# Changing an antibody Fv against a putative restriction endonuclease domain-containing protein

The target, a putative restriction endonuclease domain-containing protein from Clostridiaceae (possibly one domain of it): MEPNKLENSLLKEEWINNVKYMSPRPIYNHIELQGELYLQLKNYFKKSCNVSIEAALFLTKEDPTIIKSDKNSIDNLIKSKKAEVAPDVAVYCDKNQIFYRGYIGIPQLIIEVLSPSNPDDDLISKKDLYEEYGVPEYWIVSPMSKKIWIYSLVNNKYELKHSCTLNEKFNAIRFKDLEIDLSEVELIEED

The starting Fv, with VH and VL each numbered sequentially: VH: EVQLVQSGAEVKKPGESLKISCKGSGYDFEDYYIGWVRQMPGKGLEWMGMIFIPYEIPRYSPSFQGQVTISADKSITTAYLQWSSLKASDTAMYYCARSDIHLGKGYFDPWGQGTLVTVSS VL: DIVMTQTPLSSPVTLGQPASISCRSSQSLVNSNRNISLSWLQQRPGQPPRLLIYKSSTRASGVPDRFSGSGAGTDFTLKISRVEAEDVGVYYCMQRINNRVTFGGGTKVEIK

All structures and outcomes described here are computed predictions, and none comes from an experiment.

## 1. What happens with VH Y33R and P54I?

The mutant ranks far lower than its parent sequence, the starting Fv, and cannot be placed reliably on the target. In the parent, VH Tyr33 in CDR-H1 packs against and hydrogen-bonds to target Asp120, while VH Pro54 in CDR-H2 only grazes target Trp149. Arginine could complement aspartate's charge but may not replace the ring's fit, though either change could be responsible.

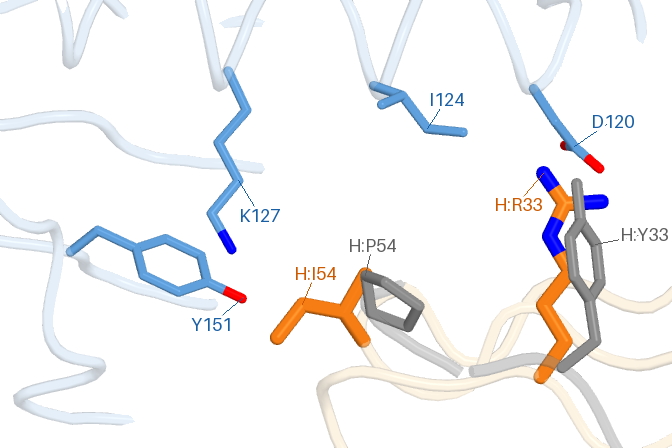
VH Y33R and P54I overlaid on the parent pose, with old side chains gray, new ones orange, and target Asp120, Ile124, Lys127 and Tyr151 blue. In every panel, a dashed line is a polar contact in that particular model; the description keeps to bonds found in a majority of the models.

## 2. How do VH Y55T and L103N fare?

They rank far lower, with no dependable pose. VH Tyr55 in CDR-H2 lies against a largely hydrophobic target patch of Leu114, Leu123, Ile140, Trp149 and Tyr151, and VH Leu103 in CDR-H3 rests on target Asp121. Small, polar replacements probably give up much of this packing.

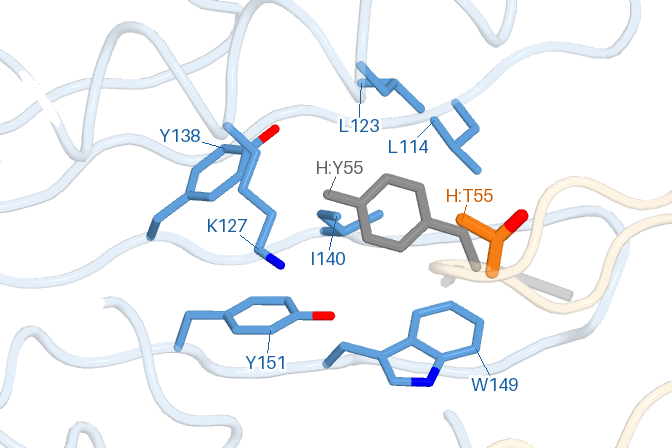
VH Y55T beside target Leu114, Leu123, Ile140, Trp149 and Tyr151.

## 3. What do VH Y55L, E56H and I101F do?

The ranking falls steeply, and the Fv's position becomes uncertain. Leucine keeps VH position 55 hydrophobic but lacks the broad ring. Histidine removes the negative charge that pairs VH Glu56 with target Lys147, and phenylalanine adds bulk where VH Ile101 meets target Ile124. Any of these could contribute.

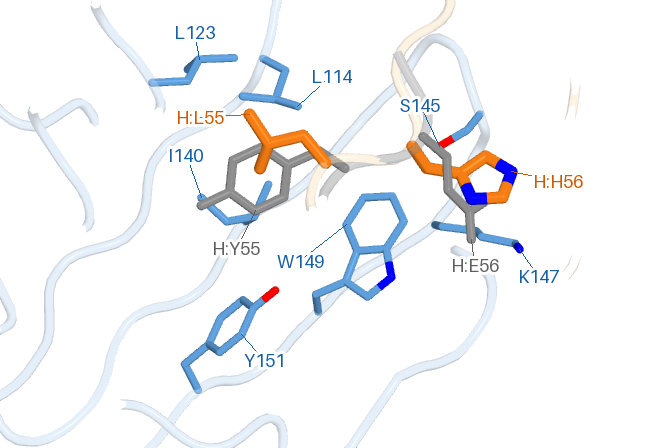
VH Y55L and E56H overlaid on the parent pose, near target Leu123, Lys147, Trp149 and Tyr151.

## 4. Where does a mutant with VH E30T and Y33A rank?

It ranks far below the parent sequence and has no trustworthy pose. VH Glu30 makes no consistent target contact, so the likelier cause is alanine at VH position 33, which removes both the ring and the hydroxyl that meet target Asp120.

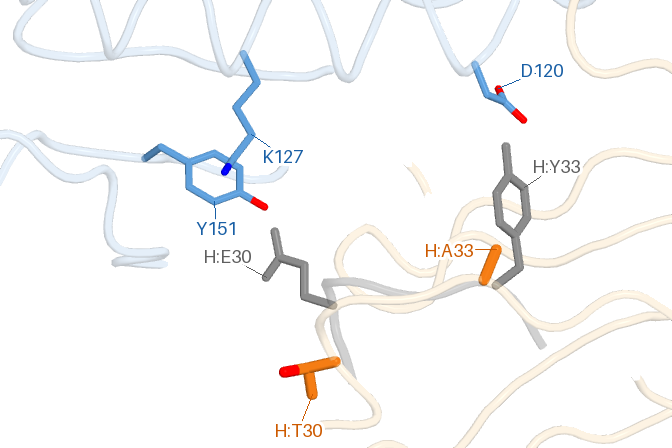
VH Y33A and E30T with target Asp120, Lys127 and Tyr151.

## 5. What follows from VH Y33W and E56D?

This mutant ranks much lower, and its placement is unresolved. Both changes preserve chemical class but alter geometry. Tryptophan lacks the hydroxyl that tyrosine offers target Asp120, and aspartate has less reach than glutamate toward target Lys147. Shape or length may therefore matter at one or both sites.

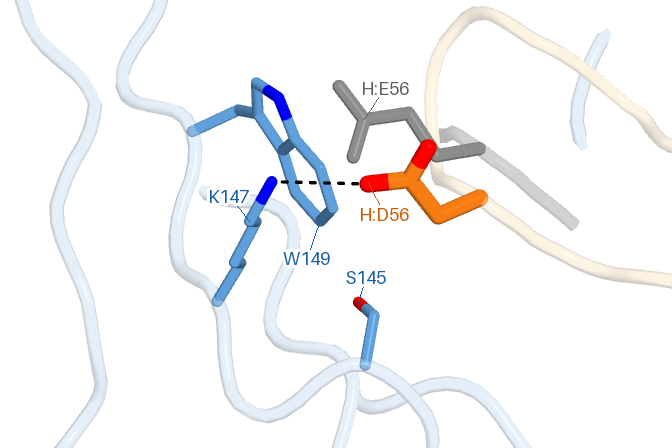
VH E56D beside target Ser145, Lys147 and Trp149.

## 6. How does VH H102R fare with VL S32K and N33K?

The mutant ranks far higher and becomes the parent sequence. None of the replaced residues has a steady target contact. Now VH Arg102 in CDR-H3 forms a salt bridge with target Asp128. In CDR-L1, VL Lys32 brushes target Tyr21, Asp121 and Asp122, and VL Lys33 just reaches Asp121. Added positive charge plausibly suits this acidic helix, although the gain belongs to the changes as a group.

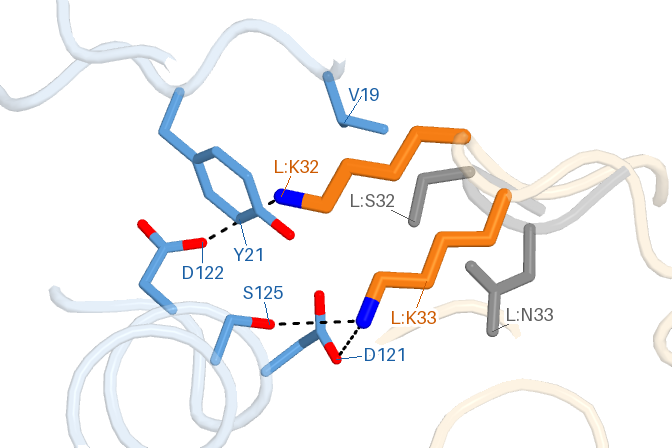
VL S32K and N33K, with the old binder overlaid on the new pose, near target Tyr21, Asp121 and Asp122.

## 7. What happens with VH Y55G, R59E and R102F?

Together they rank far lower, leaving no reliable pose. In the parent, VH Arg59 in CDR-H2 forms a salt bridge with target Asp120 and hydrogen-bonds to the backbone of target Pro116 and Asn118. Glutamate cannot donate those bonds and probably repels Asp120. The mutant also loses the VH Tyr55 ring and the charge that pairs with target Asp128.

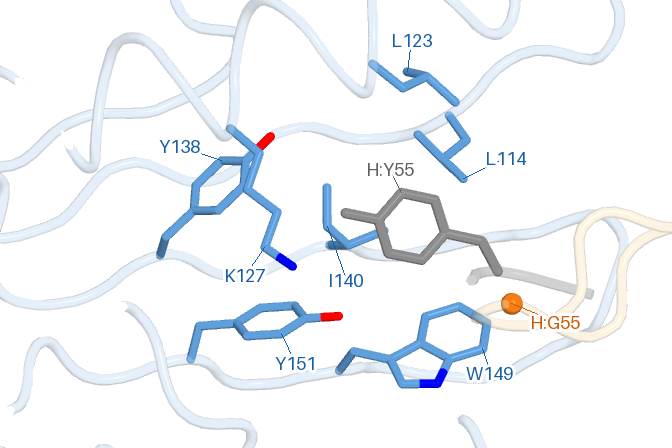
VH Y55G overlaid on the parent pose, near target Leu123, Ile140, Trp149 and Tyr151.

## 8. What does VH Y33T do alongside VL K32E and K33M?

The combination ranks lower than the parent sequence. VH Thr33 only grazes target Asp120, without tyrosine's hydrogen bond. The light VL contacts with the acidic helix also go: VL Glu32 skims target Val19, and VL Met33 packs against it. VL Asn99 gains a hydrogen bond to the backbone of target Asn118, but the new contacts apparently do not offset the losses.

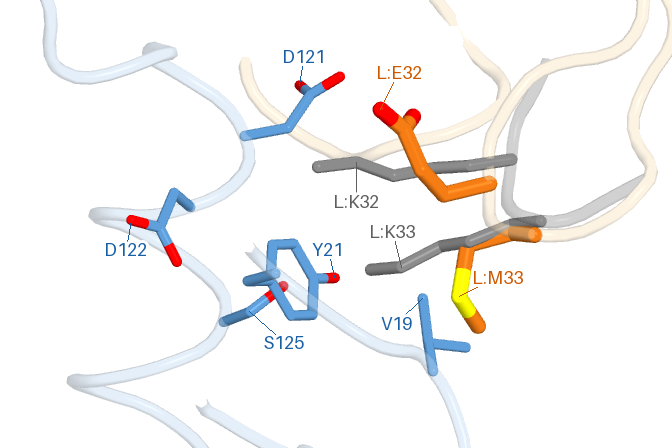
VL K32E and K33M with target Val19, Tyr21, Asp121 and Asp122.

## 9. Where do VH F52N, R59E and L103F rank?

They fall far below the parent sequence, and no convincing complex emerges. VH Phe52 in CDR-H2 lies against target Asp120, Leu123 and Ile124, a surface that asparagine would cover poorly. Glutamate again brings like charge toward Asp120, while phenylalanine enlarges the side chain beside target Asp121. Their effects cannot be separated.

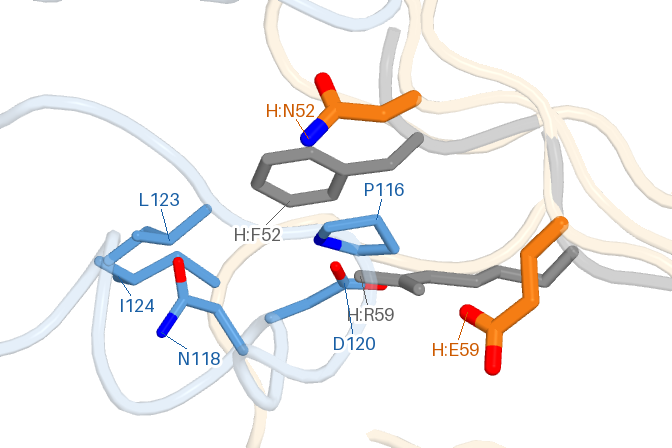
VH R59E and F52N overlaid on the parent pose, near target Pro116, Asn118, Asp120, Leu123 and Ile124.

## 10. How do VH Y55G, R102Q and L103F fare?

A much lower ranking results, with the pose in doubt. Glycine leaves no side chain for the target's hydrophobic patch, neutral glutamine cannot form a salt bridge with target Asp128, and phenylalanine may fit poorly at target Asp121. VH Arg59 is intact here, so keeping it is not sufficient.

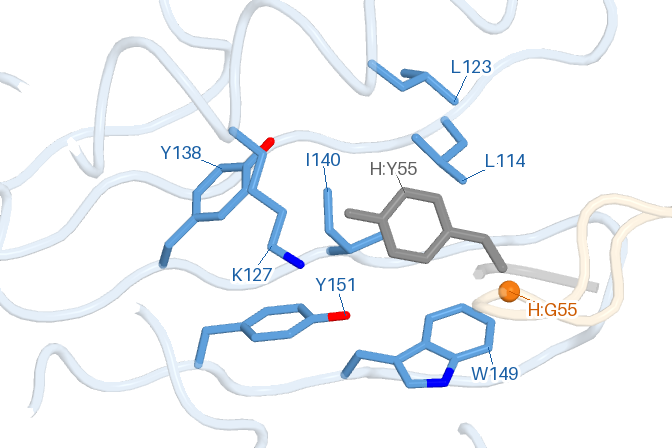
VH Y55G overlaid on the parent pose, with target Leu114, Leu123, Ile140, Trp149 and Tyr151.

## 11. What follows from VH F52R and Y55W with VL N99K?

This mutant ranks far lower and has no settled placement. Arginine puts a charge beside hydrophobic target Leu123 and Ile124, and tryptophan may be too large for the site of VH Tyr55. VL Asn99 in CDR-L3 only brushes target Asp120 in the parent, so the lysine's part is unclear.

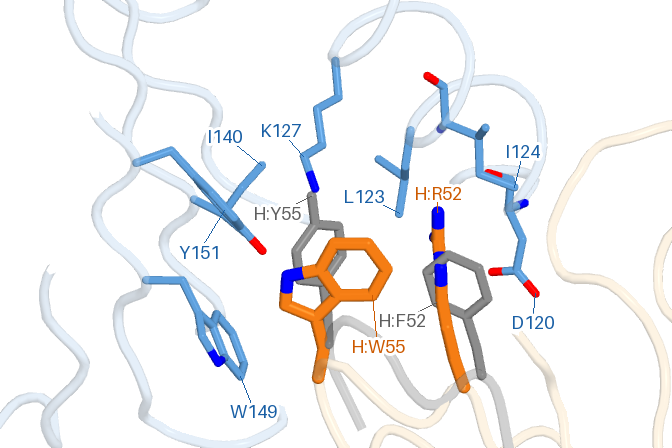
VH Y55W and F52R overlaid on the parent pose, near target Leu123, Ile124, Trp149 and Tyr151.

## 12. What happens with VH F52W and P54L?

The pair ranks far higher, and both changes enter the parent sequence. VH Trp52 covers target Asp120, Leu123 and Ile124 as phenylalanine does, while VH Leu54 lightly touches target Trp149 and Tyr151. Nearby, VH Tyr55 loses contact with target Leu114 but gains a hydrogen bond to Tyr151 and a backbone hydrogen bond with Ser145. VH Ile101 adds packing against target Asp120. The larger ring may fill the interface better, but neither change is tested alone.

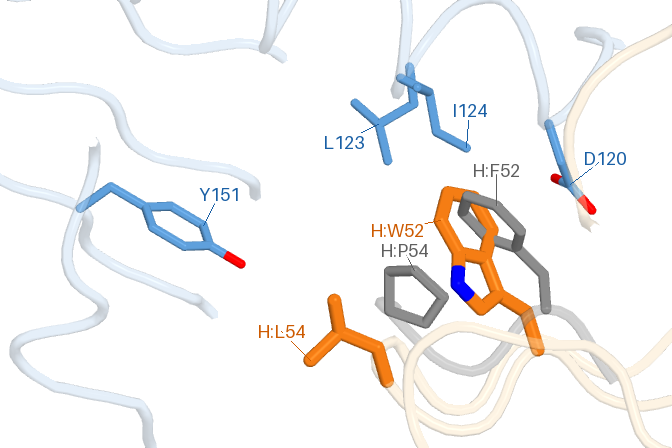
VH F52W and P54L with target Asp120, Leu123, Ile124 and Tyr151.

## 13. What do VH P58L and K105F do with VL R34G?

They rank higher, and all are carried forward. These positions, in CDR-H2, CDR-H3 and CDR-L1 respectively, make no consistent target contact before or after, and VH Tyr55 loses its backbone hydrogen bond with target Ser145. The contacts do not explain the gain.

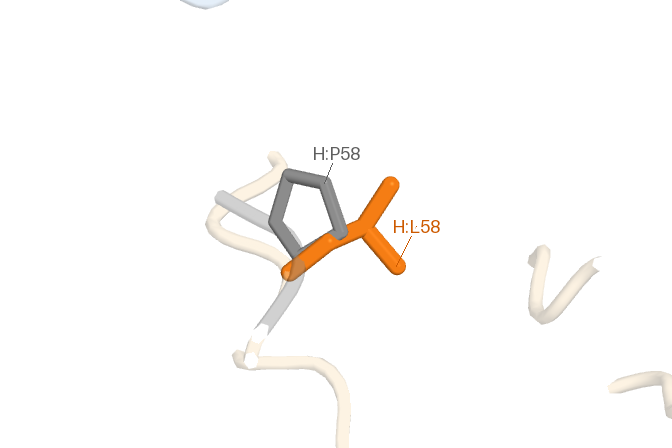
VH P58L, with no target residue close enough to draw.

## 14. How do VH R59H and R102N fare?

The mutant ranks far below the parent sequence. VH His59 packs against and hydrogen-bonds to target Asp120, but lacks arginine's salt bridge and its bonds to the Pro116 and Asn118 backbone. VH Arg102 lies against target Ile124 in this parent, and asparagine gives up that contact. VH Tyr55, Ile101 and Leu103 lose contacts too, suggesting that the shorter side chains unsettle the wider interface.

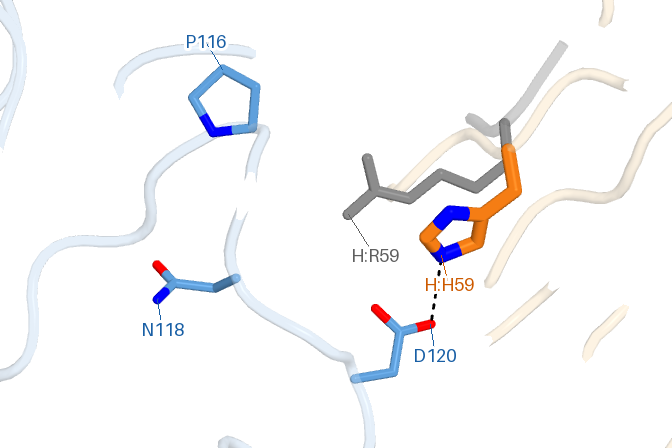
VH R59H beside target Pro116, Asn118 and Asp120.

## 15. Where do VH Y33A and R102K rank with VL K32R?

They rank far lower, so the parent sequence stays. VH Ala33 no longer reaches target Asp120, and VH Lys102 only skims target Ile124. VL Arg32 preserves what lysine does in this parent, packing against target Val19 and Tyr21 and pairing with Asp122. VH Ile101 loses contact with target Asp120, as does VH Leu103 with Asp121. New contacts, including a salt bridge from VL Arg96 to target Asp120, do not compensate. Losing the tyrosine is a plausible cause, though it is not isolated.

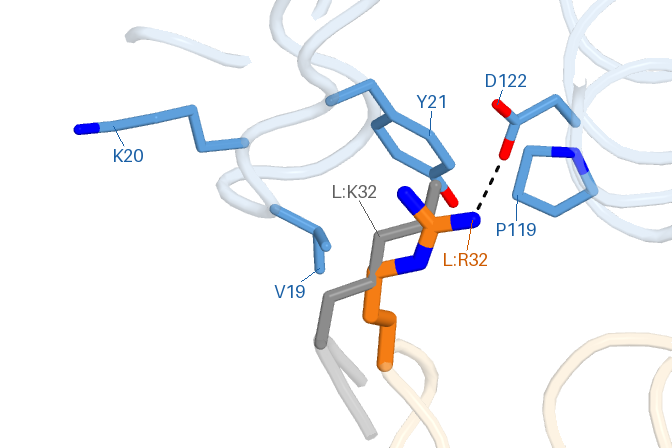
VL K32R with target Val19, Tyr21 and Asp122.

## What does this target want from a binder?

The best design is mutant 13, which ranks far higher than the start and has a confidently predicted interface. It carries VH F52W, P54L, P58L, H102R and K105F, with VL S32K, N33K and R34G.

Its sequence: VH: EVQLVQSGAEVKKPGESLKISCKGSGYDFEDYYIGWVRQMPGKGLEWMGMIWILYEILRYSPSFQGQVTISADKSITTAYLQWSSLKASDTAMYYCARSDIRLGFGYFDPWGQGTLVTVSS VL: DIVMTQTPLSSPVTLGQPASISCRSSQSLVNKKGNISLSWLQQRPGQPPRLLIYKSSTRASGVPDRFSGSGAGTDFTLKISRVEAEDVGVYYCMQRINNRVTFGGGTKVEIK

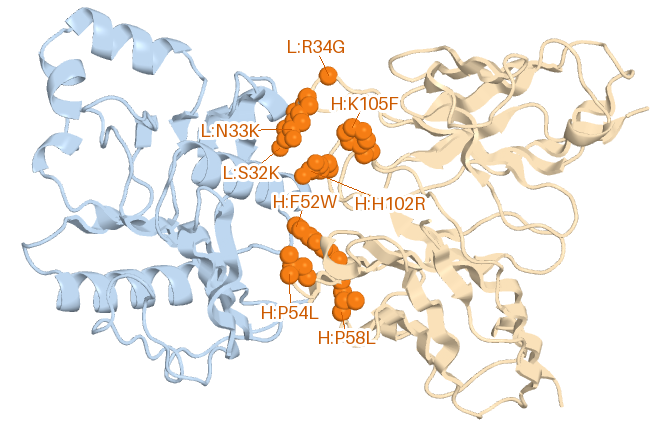
The final complex, with the target pale blue, the binder pale orange and side chains that differ from the start as orange spheres.

The predictions favor surrounding target Asp120 with a ring and hydroxyl from VH Tyr33 and a long, positive side chain from VH Arg59, which also reaches the preceding loop's backbone. VL Asn98 and Asn99 meet that loop at target Pro119.

On the hydrophobic surface, they favor a large aromatic residue, VH Trp52, against target Leu123 and Ile124, and VH Tyr55 against Leu123, Ile140, Trp149 and Tyr151. VH Ile101, Arg102 and Leu103 add packing along the helix.

At the edges, they favor complementary charges. In the final model, VH Glu56 pairs with target Lys147, VL Lys32 with target Asp122, and VL Lys33 with target Asp121.

The predictions argue against replacing VH Tyr33, Tyr55 or Arg59, putting a small polar or charged residue at VH position 52, or facing the acidic helix with more acid. Every mutant combines changes, so these preferences for individual positions remain inferences.